The binder covers a surface where loops, short helices and strand edges meet, presenting tyrosines and prolines beside acidic side chains. This surface belongs to a KTSC domain-containing protein from Eikenella, and the binder is an antibody Fv with a heavy chain (HC) and a light chain (LC). Every structure and binding outcome here is computed, not measured.

Target sequence: MHHQFVSSSNLLSVGYEYPVLEVRFKHGGCYQYHGVPEGVYHELLNAPSKGRYLHYQIKPFYPCYKVF

Starting binder: VH: QVQLVQSGAEVKKPGASVKVSCKASGYTFTNDEMHWVRQAPGQGLEWMGRIYPKTGITKYAPRLQDRVTMTRDTSTSTVYMELSSLRSEDTAVYYCARLRWAFAEDYWGQGTTVTVSS VL: DVVMTQSPLSLPVTLGQPASISCKSSQSLQIAPNYNMLHWFQQRPGQSPRRLIYKASNRDSGVPDRFSGSGSGTDFTLKISRVEAEDVGVYYCMQSTTELATFGQGTRLEIK

Structure prediction before any mutation:
Amino acid sequence: MHHQFVSSSNLLSVGYEYPVLEVRFKHGGCYQYHGVPEGVYHELLNAPSKGRYLHYQIKPFYPCYKVF
Amino acid sequence: QVQLVQSGAEVKKPGASVKVSCKASGYTFTNDEMHWVRQAPGQGLEWMGRIYPKTGITKYAPRLQDRVTMTRDTSTSTVYMELSSLRSEDTAVYYCARLRWAFAEDYWGQGTTVTVSS
Amino acid sequence: DVVMTQSPLSLPVTLGQPASISCKSSQSLQIAPNYNMLHWFQQRPGQSPRRLIYKASNRDSGVPDRFSGSGSGTDFTLKISRVEAEDVGVYYCMQSTTELATFGQGTRLEIK
């Protein structure tokens, strides 16, 4: 999955291949969130705080799988 | 309870456009993608595209992308599908559907019959 | 586009007997271990479609347990353990692993 680097205190990079969002953290973990609408991915990219967006708008609503 | 209610049947001439509405109720309209699926008489299902109502972002099937436009009005919880340059092969029942891939529960509109004839 | 091929296209069954419908995709639908974005829909005569199974094997709300889905990668199966009269209709598989969703051709189930 192709990733782009993001400006964030916690997130290193994000990738998206509909409907899967993949997030790599600066501390080394990588997670996939499933069933994520493309619009939610774009909102994450445009969020003032991507870490807070992930925490409040993605994690509670989409099942996730730890890649590594 | 969730409901998707579509606009009524339409009869159109070739070359015209049709705009079908789908009004949603019973859930947070902006948070789930809405899909459009059509079915020609005696044929299978054809996916036309999807819209994310909160932002209006769309994705269309390549066969239709030059003729289809999907929009929404969040104040009335309504999505629209407009198909231009109609041909006889566009005669079909058009469905809106709220489909979620990770969770149970899908919902479908009742269907809108569009007939294209001279 | 991902091509979805169903077999059989016509499935006459005896009431009370099992039925099985195959769906094959032109590329893998597996996006993670045990996660296959393949879905099954039923359309009864004169009605809107209804989803039966999502992610290959998960029954949707209100779907009888006589319906089950299995398979992974490119090969998937919908089974009905005991066909009932209300099961008459057309069954479609559908993939959602790419930005462009696609349906199979449909399988018409009839009571013989």
């Amino acid at each position: 999955m192709h990733h782009q680097f993001v400006s964030s205190s916690n997130l290193l990079s994000v990738g998206y291949e509909y409907p899967v969002l993949e997030v790599r953290f600066k501390h080394g973990g990588c997670y996939q969130y499933h069933g994520v609408p493309e619009g939610v991915y774009h909102e994450l990219l445009n969020a003032p705080s991507k870490g807070r967006y992930l925490h409040y708008q993605i994690k509670p609503f989409y099942p996730c799988y730890k890649v590594f | 309870q969730v409901q998707l209610v579509q606009s009524g049947a339409e009869v159109k001439k070739p070359g015209a456009s049709v705009k079908v509405s789908c009004k949603a109720s019973g859930y947070t309209f902006t948070n789930d993608e809405m899909h459009w699926v059509r079915q020609a008489p005696g044929q299978g299902l054809e996916w036309m595209g999807r819209i994310y109502p909160k932002t209006g972002i769309t994705k269309y099937a390549p066969r239709l992308q030059d003729r289809v436009t999907m929009t929404r009005d969040t104040s009335t919880s309504t999505v629209y599908m407009e198909l231009s340059s109609l041909r006889s092969e566009d005669t079909a029942v058009y469905y809106c559907a709220r489909l979620r891939w990770a969770f149970a529960e899908d919902y479908w509109g009742q269907g809108t019959t569009v007939t294209v004839s001279s | 586009d991902v091509v979805m091929t169903q077999s059989p296209l016509s499935l006459p069954v005896t009431l009370g007997q099992p039925a099985s419908i195959s769906c094959k995709s032109s590329q893998s639908l597996q996006i993670a271990p045990n996660y296959n974005m393949l879905h099954w829909f039923q359309q009864r005569p004169g009605q809107s479609p209804r989803r039966l199974i999502y992610k290959a094997s998960n029954r949707d709300s209100g779907v009888p347990d006589r319906f089950s889905g299995s398979g992974s990668g490119t090969d998937f199966t919908l089974k009905i353990s005991r066909v009932e009269a209300e099961d008459v209709g057309v069954y479609y598989c559908m993939q959602s692993t790419t930005e462009l969703a696609t349906f199979g051709q449909g399988t018409r189930l009839e009571i013989k």

Numbering is sequential along each chain and follows no antibody scheme. Binder residues carry HC or LC, and all others are the target's. Each candidate is made from, and compared with, the incumbent, the best design so far.

HC Lys54, in CDR-H2, lies against Glu43 and forms a salt bridge with it. Suppose HC Lys54→Arg were present. Would this become a poorer binder?

Prediction: No, about as good as before, and the incumbent stays. Arginine keeps the salt bridge, while HC Tyr52 gains packing and a hydrogen bond with Glu43. Either positive side chain seems to serve.

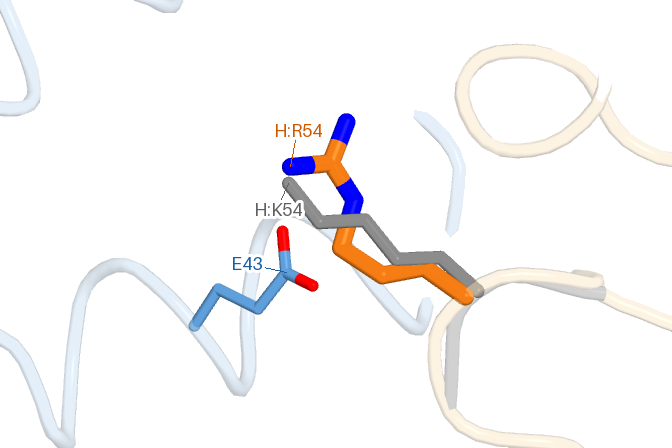
HC Lys54→Arg beside Glu43, with the old side chain gray, the new one orange and the target residue blue. These views use one predicted model apiece and draw its polar contacts as dashes; the text goes by what most predictions agree on, which may be fewer bonds.

HC Trp101, in CDR-H3, hydrogen-bonds to Tyr18 and rests on both Tyr18 and Pro19. Would HC Trp101→Pro tighten or loosen the grip on the target?

Prediction: Loosen it. No reliable pose emerges, so new contacts cannot be read. Proline lacks the indole's broad face and hydrogen-bond donor, and may also bend the loop.

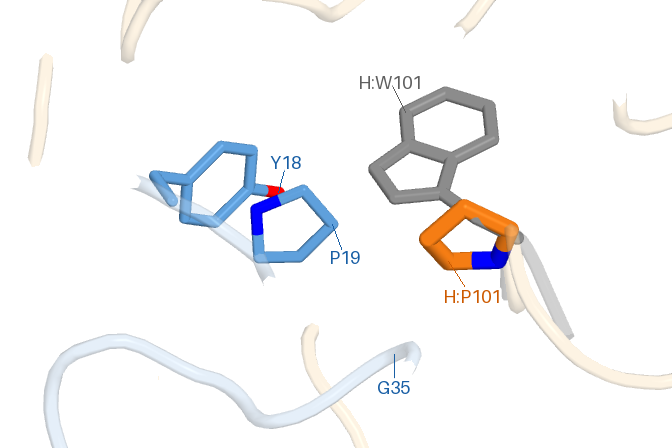
HC Trp101→Pro with the target's Tyr18, Pro19 and Gly35.

HC Glu33, in CDR-H1, hydrogen-bonds to Tyr18 and packs against that ring and Pro37. Does HC Glu33→Tyr make the binder–target association less stable?

Prediction: Yes, far less stable. The binder cannot be placed with confidence. A bulky phenol probably cannot reproduce the carboxylate's hydrogen bond in the same space.

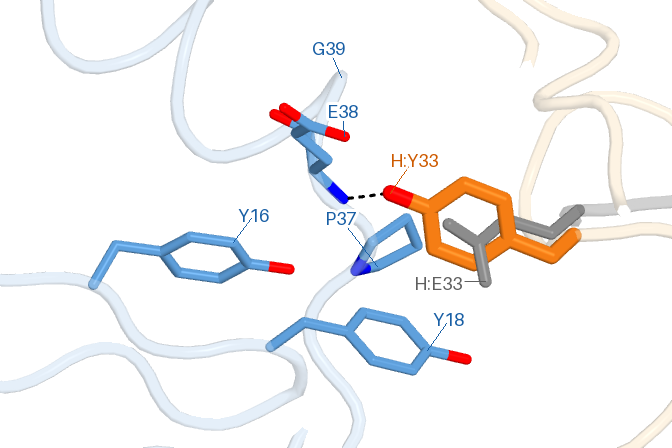
HC Glu33→Tyr among the target's Tyr16, Tyr18, Pro37, Glu38 and Gly39.

Suppose HC Glu33→Trp replaced that same partner of Tyr18 and Pro37. Would the antibody become a poorer binder?

Prediction: Yes, a much poorer one, again without a dependable pose. Tryptophan is larger still and has no side-chain oxygen to accept a hydrogen bond, so crowding and lost bonding are both plausible.

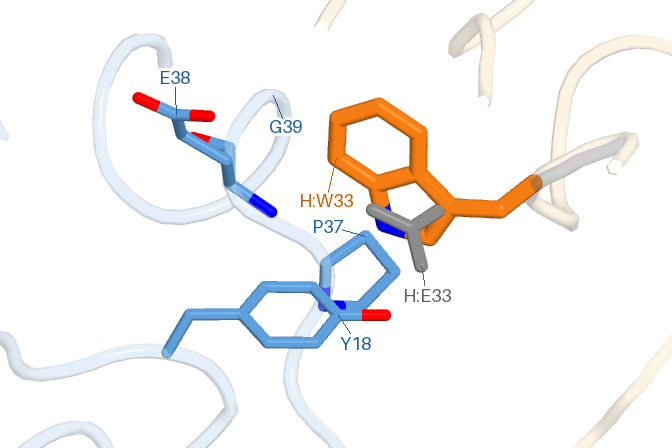
HC Glu33→Trp laid onto the earlier design's pose, near Tyr18, Pro37, Glu38 and Gly39.

HC Thr55, in CDR-H2, touches Glu43 on a target helix. Would HC Thr55→Leu tighten or loosen the grip?

Prediction: Tighten it, and this candidate becomes the incumbent. Leucine reaches Gly39 as well as Glu43, and HC Tyr52 gains a hydrogen bond to Glu43. That bond also appears with HC Lys54→Arg, to no clear benefit, so the likelier cause is leucine covering the helix surface that glycine leaves open.

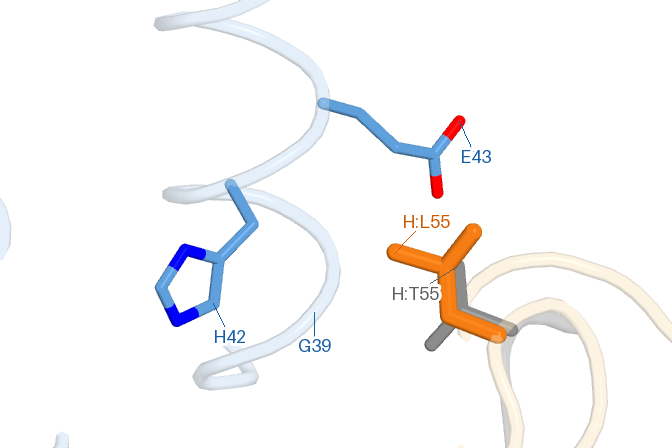
HC Thr55→Leu with the target's Gly39, His42 and Glu43.

HC Asn31, in CDR-H1, sits against Val40 in the incumbent. Does HC Asn31→Ile make the association less stable?

Prediction: No, stability is about the same, and the mutation is not kept. Isoleucine finds no lasting target contact, while LC Ala32 now meets Tyr65. The asparagine's contact with Val40 apparently contributes little.

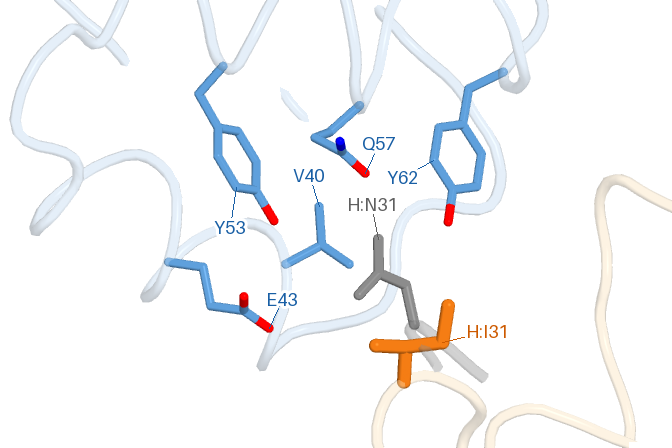
HC Asn31→Ile shown with Val40, Glu43, Tyr53, Gln57 and Tyr62.

HC Glu33 still bonds to Tyr18 and lies against Pro37. Suppose HC Glu33→Met were present. Would binding be poorer?

Prediction: Yes, far poorer, with no trustworthy pose. Methionine is flexible and close to glutamate in size, so bulk alone is an unlikely explanation. What tyrosine, tryptophan and methionine all lack is the carboxylate, which suggests that its bond to Tyr18 matters.

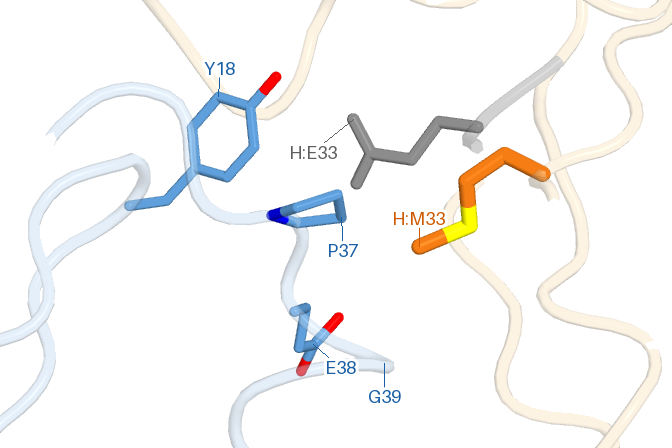
HC Glu33→Met beside the target's Tyr18, Pro37, Glu38 and Gly39.

HC Tyr52, in CDR-H2, spreads over Pro37, Gly39, Val40 and Glu43, and hydrogen-bonds to that glutamate. Would HC Tyr52→Met tighten or loosen the grip?

Prediction: Loosen it greatly. The modelled arrangement is too uncertain to assign contacts. Methionine offers neither a flat ring to cover the start of the helix nor a hydroxyl for Glu43, and either loss could be responsible.

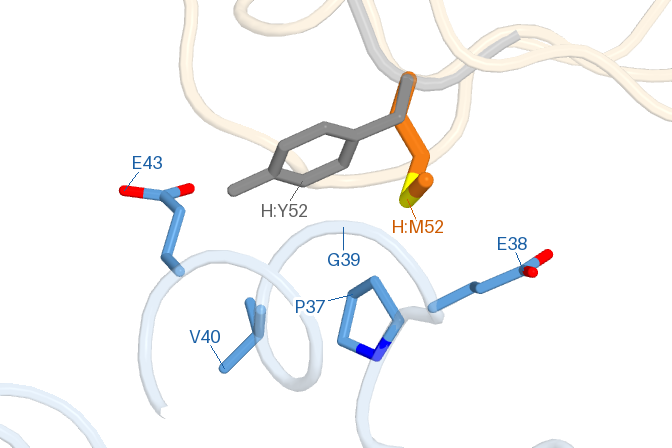
HC Tyr52→Met laid onto the earlier design's pose, with Pro37, Glu38, Gly39, Val40 and Glu43.

LC Tyr35, in CDR-L1, leans on His34 in a target strand. Does LC Tyr35→Asn make the association less stable?

Prediction: No, stability is much the same, so the incumbent stands. Asparagine hydrogen-bonds to His34 and Tyr65 and packs against the latter. Polar groups must shed water to form such bonds, which may cancel the gain.

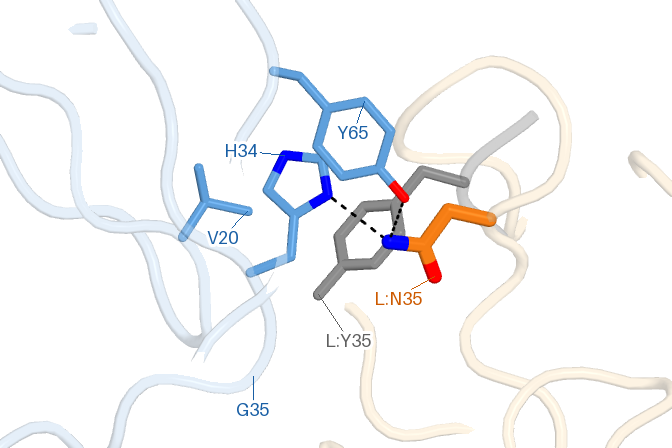
LC Tyr35→Asn with the target's Val20, His34, Gly35 and Tyr65.

HC Ala102, in CDR-H3, nestles against the loop residues Tyr62 and Pro63. Suppose HC Ala102→Gly were present. Would this be a poorer binder?

Prediction: Yes, a poorer one. Glycine only grazes His34, Gly35 and Pro63, and HC Arg50 loses its salt bridge to Glu38. Removing the methyl group probably costs packing and leaves CDR-H3 more flexible.

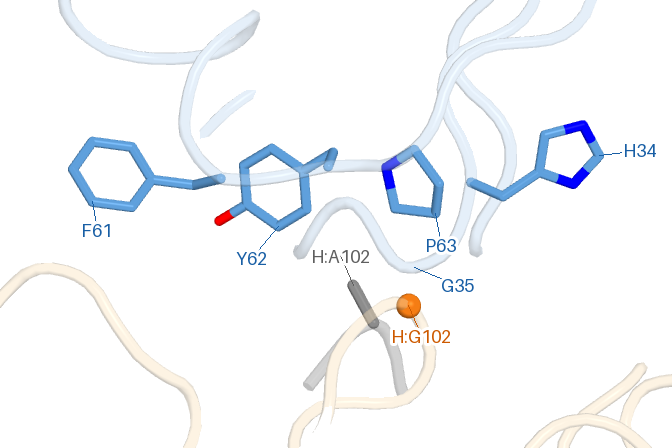
HC Ala102→Gly among His34, Gly35, Phe61, Tyr62 and Pro63.

HC Asn31 remains against Val40. Would HC Asn31→Arg tighten or loosen the grip on the target?

Prediction: Tighten it, and the mutation joins HC Leu55 in the incumbent. Arginine hydrogen-bonds to both the backbone and the side chain of Gln57. Since isoleucine makes little difference here, the benefit likely comes from long reach combined with hydrogen-bond donors.

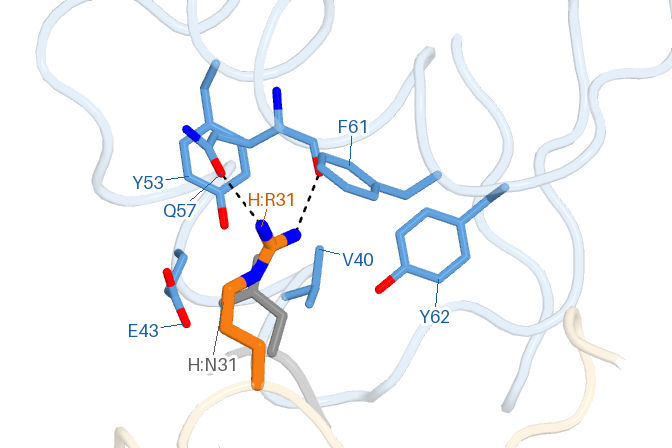
HC Asn31→Arg shown with Val40, Glu43, Tyr53, Gln57, Phe61 and Tyr62.

In this incumbent, LC Tyr35 contacts both His34 and Tyr65. Does LC Tyr35→Val make the association less stable?

Prediction: No, it becomes more stable, and valine is carried forward. It keeps the same partners, while HC Ala102 picks up packing against Tyr62. The contacts do not fully explain the gain. A compact nonpolar group may seat more easily than tyrosine, without asparagine's cost of shedding water.

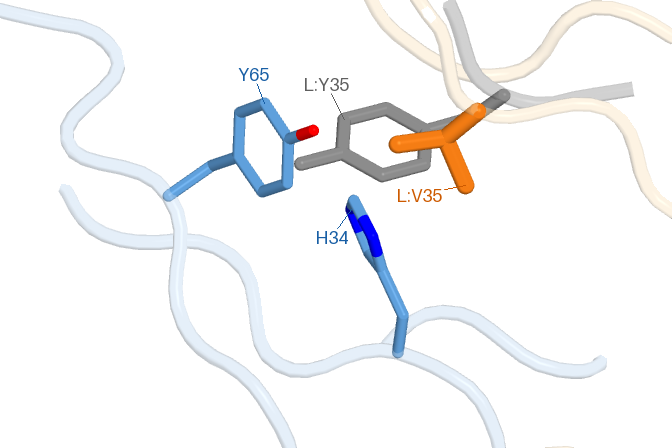
LC Tyr35→Val beside the target's His34 and Tyr65.

HC Ile57, in CDR-H2, rests on His42 in the target helix. Suppose HC Ile57→Pro were present. Would the antibody bind more poorly?

Prediction: Yes, much more poorly. Proline holds no consistent target contact, and HC Leu55 comes away from Gly39. Its constrained backbone may distort the loop, spreading the damage to a neighbor.

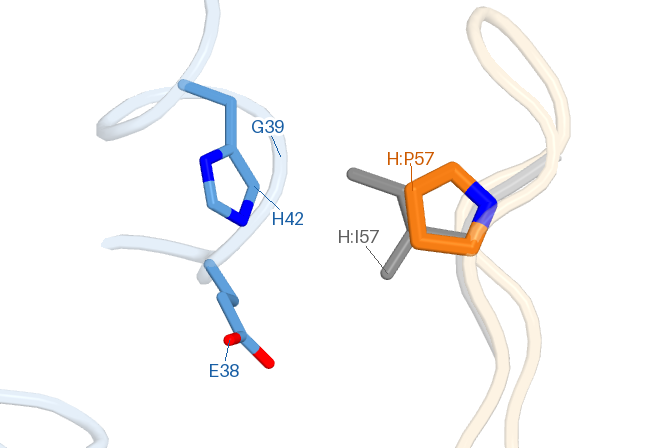
HC Ile57→Pro with the target's Glu38, Gly39 and His42.

LC Thr97, in CDR-L3, only brushes Tyr18 and Pro19. Would LC Thr97→Gly tighten or loosen the grip?

Prediction: Neither, likely, and the incumbent is unchanged. Glycine skims the same residues just as lightly, so the threonine side chain seems to add little at this edge.

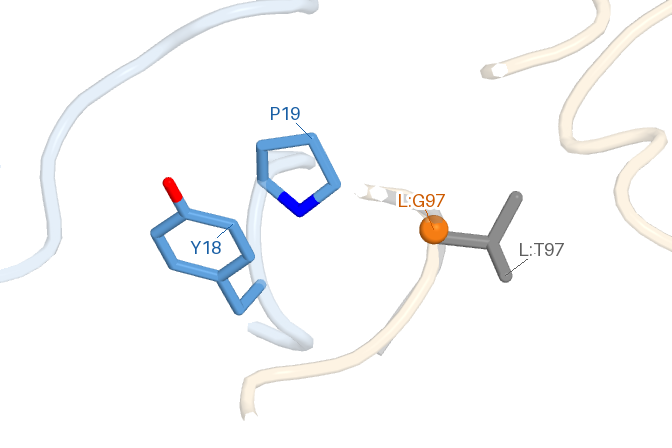
LC Thr97→Gly near the target's Tyr18 and Pro19.

With HC Arg31 and LC Val35 now in place, HC Ala102 lies against Tyr62. Does HC Ala102→Gly make the association less stable in this setting?

Prediction: Yes, far less stable. Glycine loses Tyr62 and makes only a glancing contact with Pro63. A setback in both backgrounds suggests that the methyl group provides useful packing or loop restraint, though the contacts leave the larger loss here unexplained.

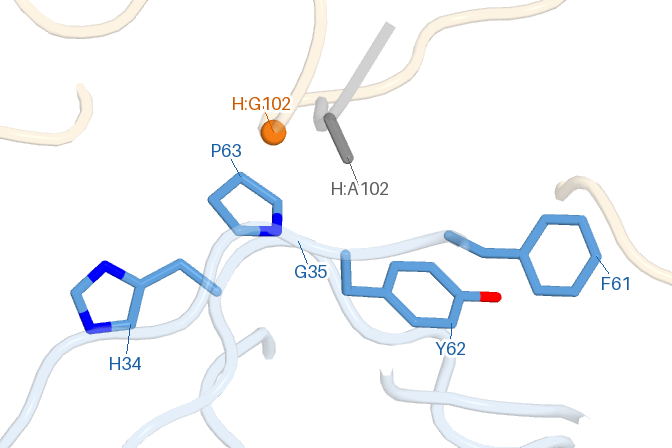
HC Ala102→Gly with the target's His34, Gly35, Phe61, Tyr62 and Pro63.

The best design of the series carries HC Asn31→Arg/HC Thr55→Leu/LC Tyr35→Val. It is predicted to bind far better than the starting antibody, and its interface is modelled with confidence.

Final binder: VH: QVQLVQSGAEVKKPGASVKVSCKASGYTFTRDEMHWVRQAPGQGLEWMGRIYPKLGITKYAPRLQDRVTMTRDTSTSTVYMELSSLRSEDTAVYYCARLRWAFAEDYWGQGTTVTVSS VL: DVVMTQSPLSLPVTLGQPASISCKSSQSLQIAPNVNMLHWFQQRPGQSPRRLIYKASNRDSGVPDRFSGSGSGTDFTLKISRVEAEDVGVYYCMQSTTELATFGQGTRLEIK

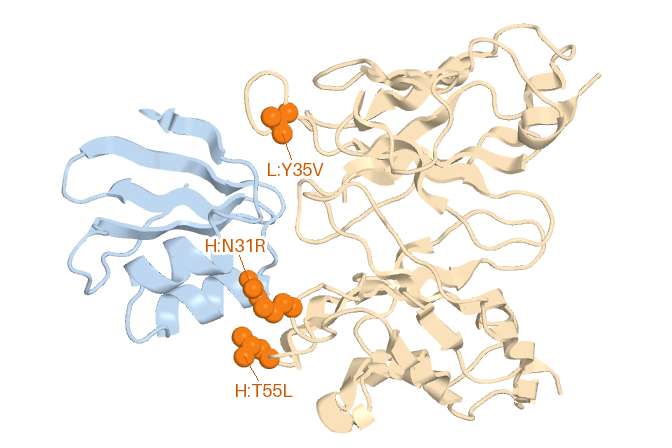
The whole final complex, with the target pale blue, the binder pale orange and the side chains that differ from the start as orange spheres.

What, then, does this target want from a binder? Around Tyr18, the predictions favor a carboxylate at HC 33 and tryptophan at HC 101, each combining a hydrogen bond with packing. Along the helix from Glu38 to Glu43, they favor tyrosine at HC 52, either lysine or arginine at HC 54, and nonpolar leucine and isoleucine at HC 55 and HC 57. HC Arg50 pairs with Glu38 and HC Phe103 covers Phe61, although neither is varied here.

Elsewhere, the predictions favor a long hydrogen-bond donor at HC 31 to reach Gln57, alanine's methyl group at HC 102 against Tyr62, and a compact nonpolar residue at LC 35 against His34 and Tyr65. They argue against aromatic or nonpolar replacements for HC Glu33, methionine at HC 52, proline at HC 57 or HC 101, and glycine at HC 102.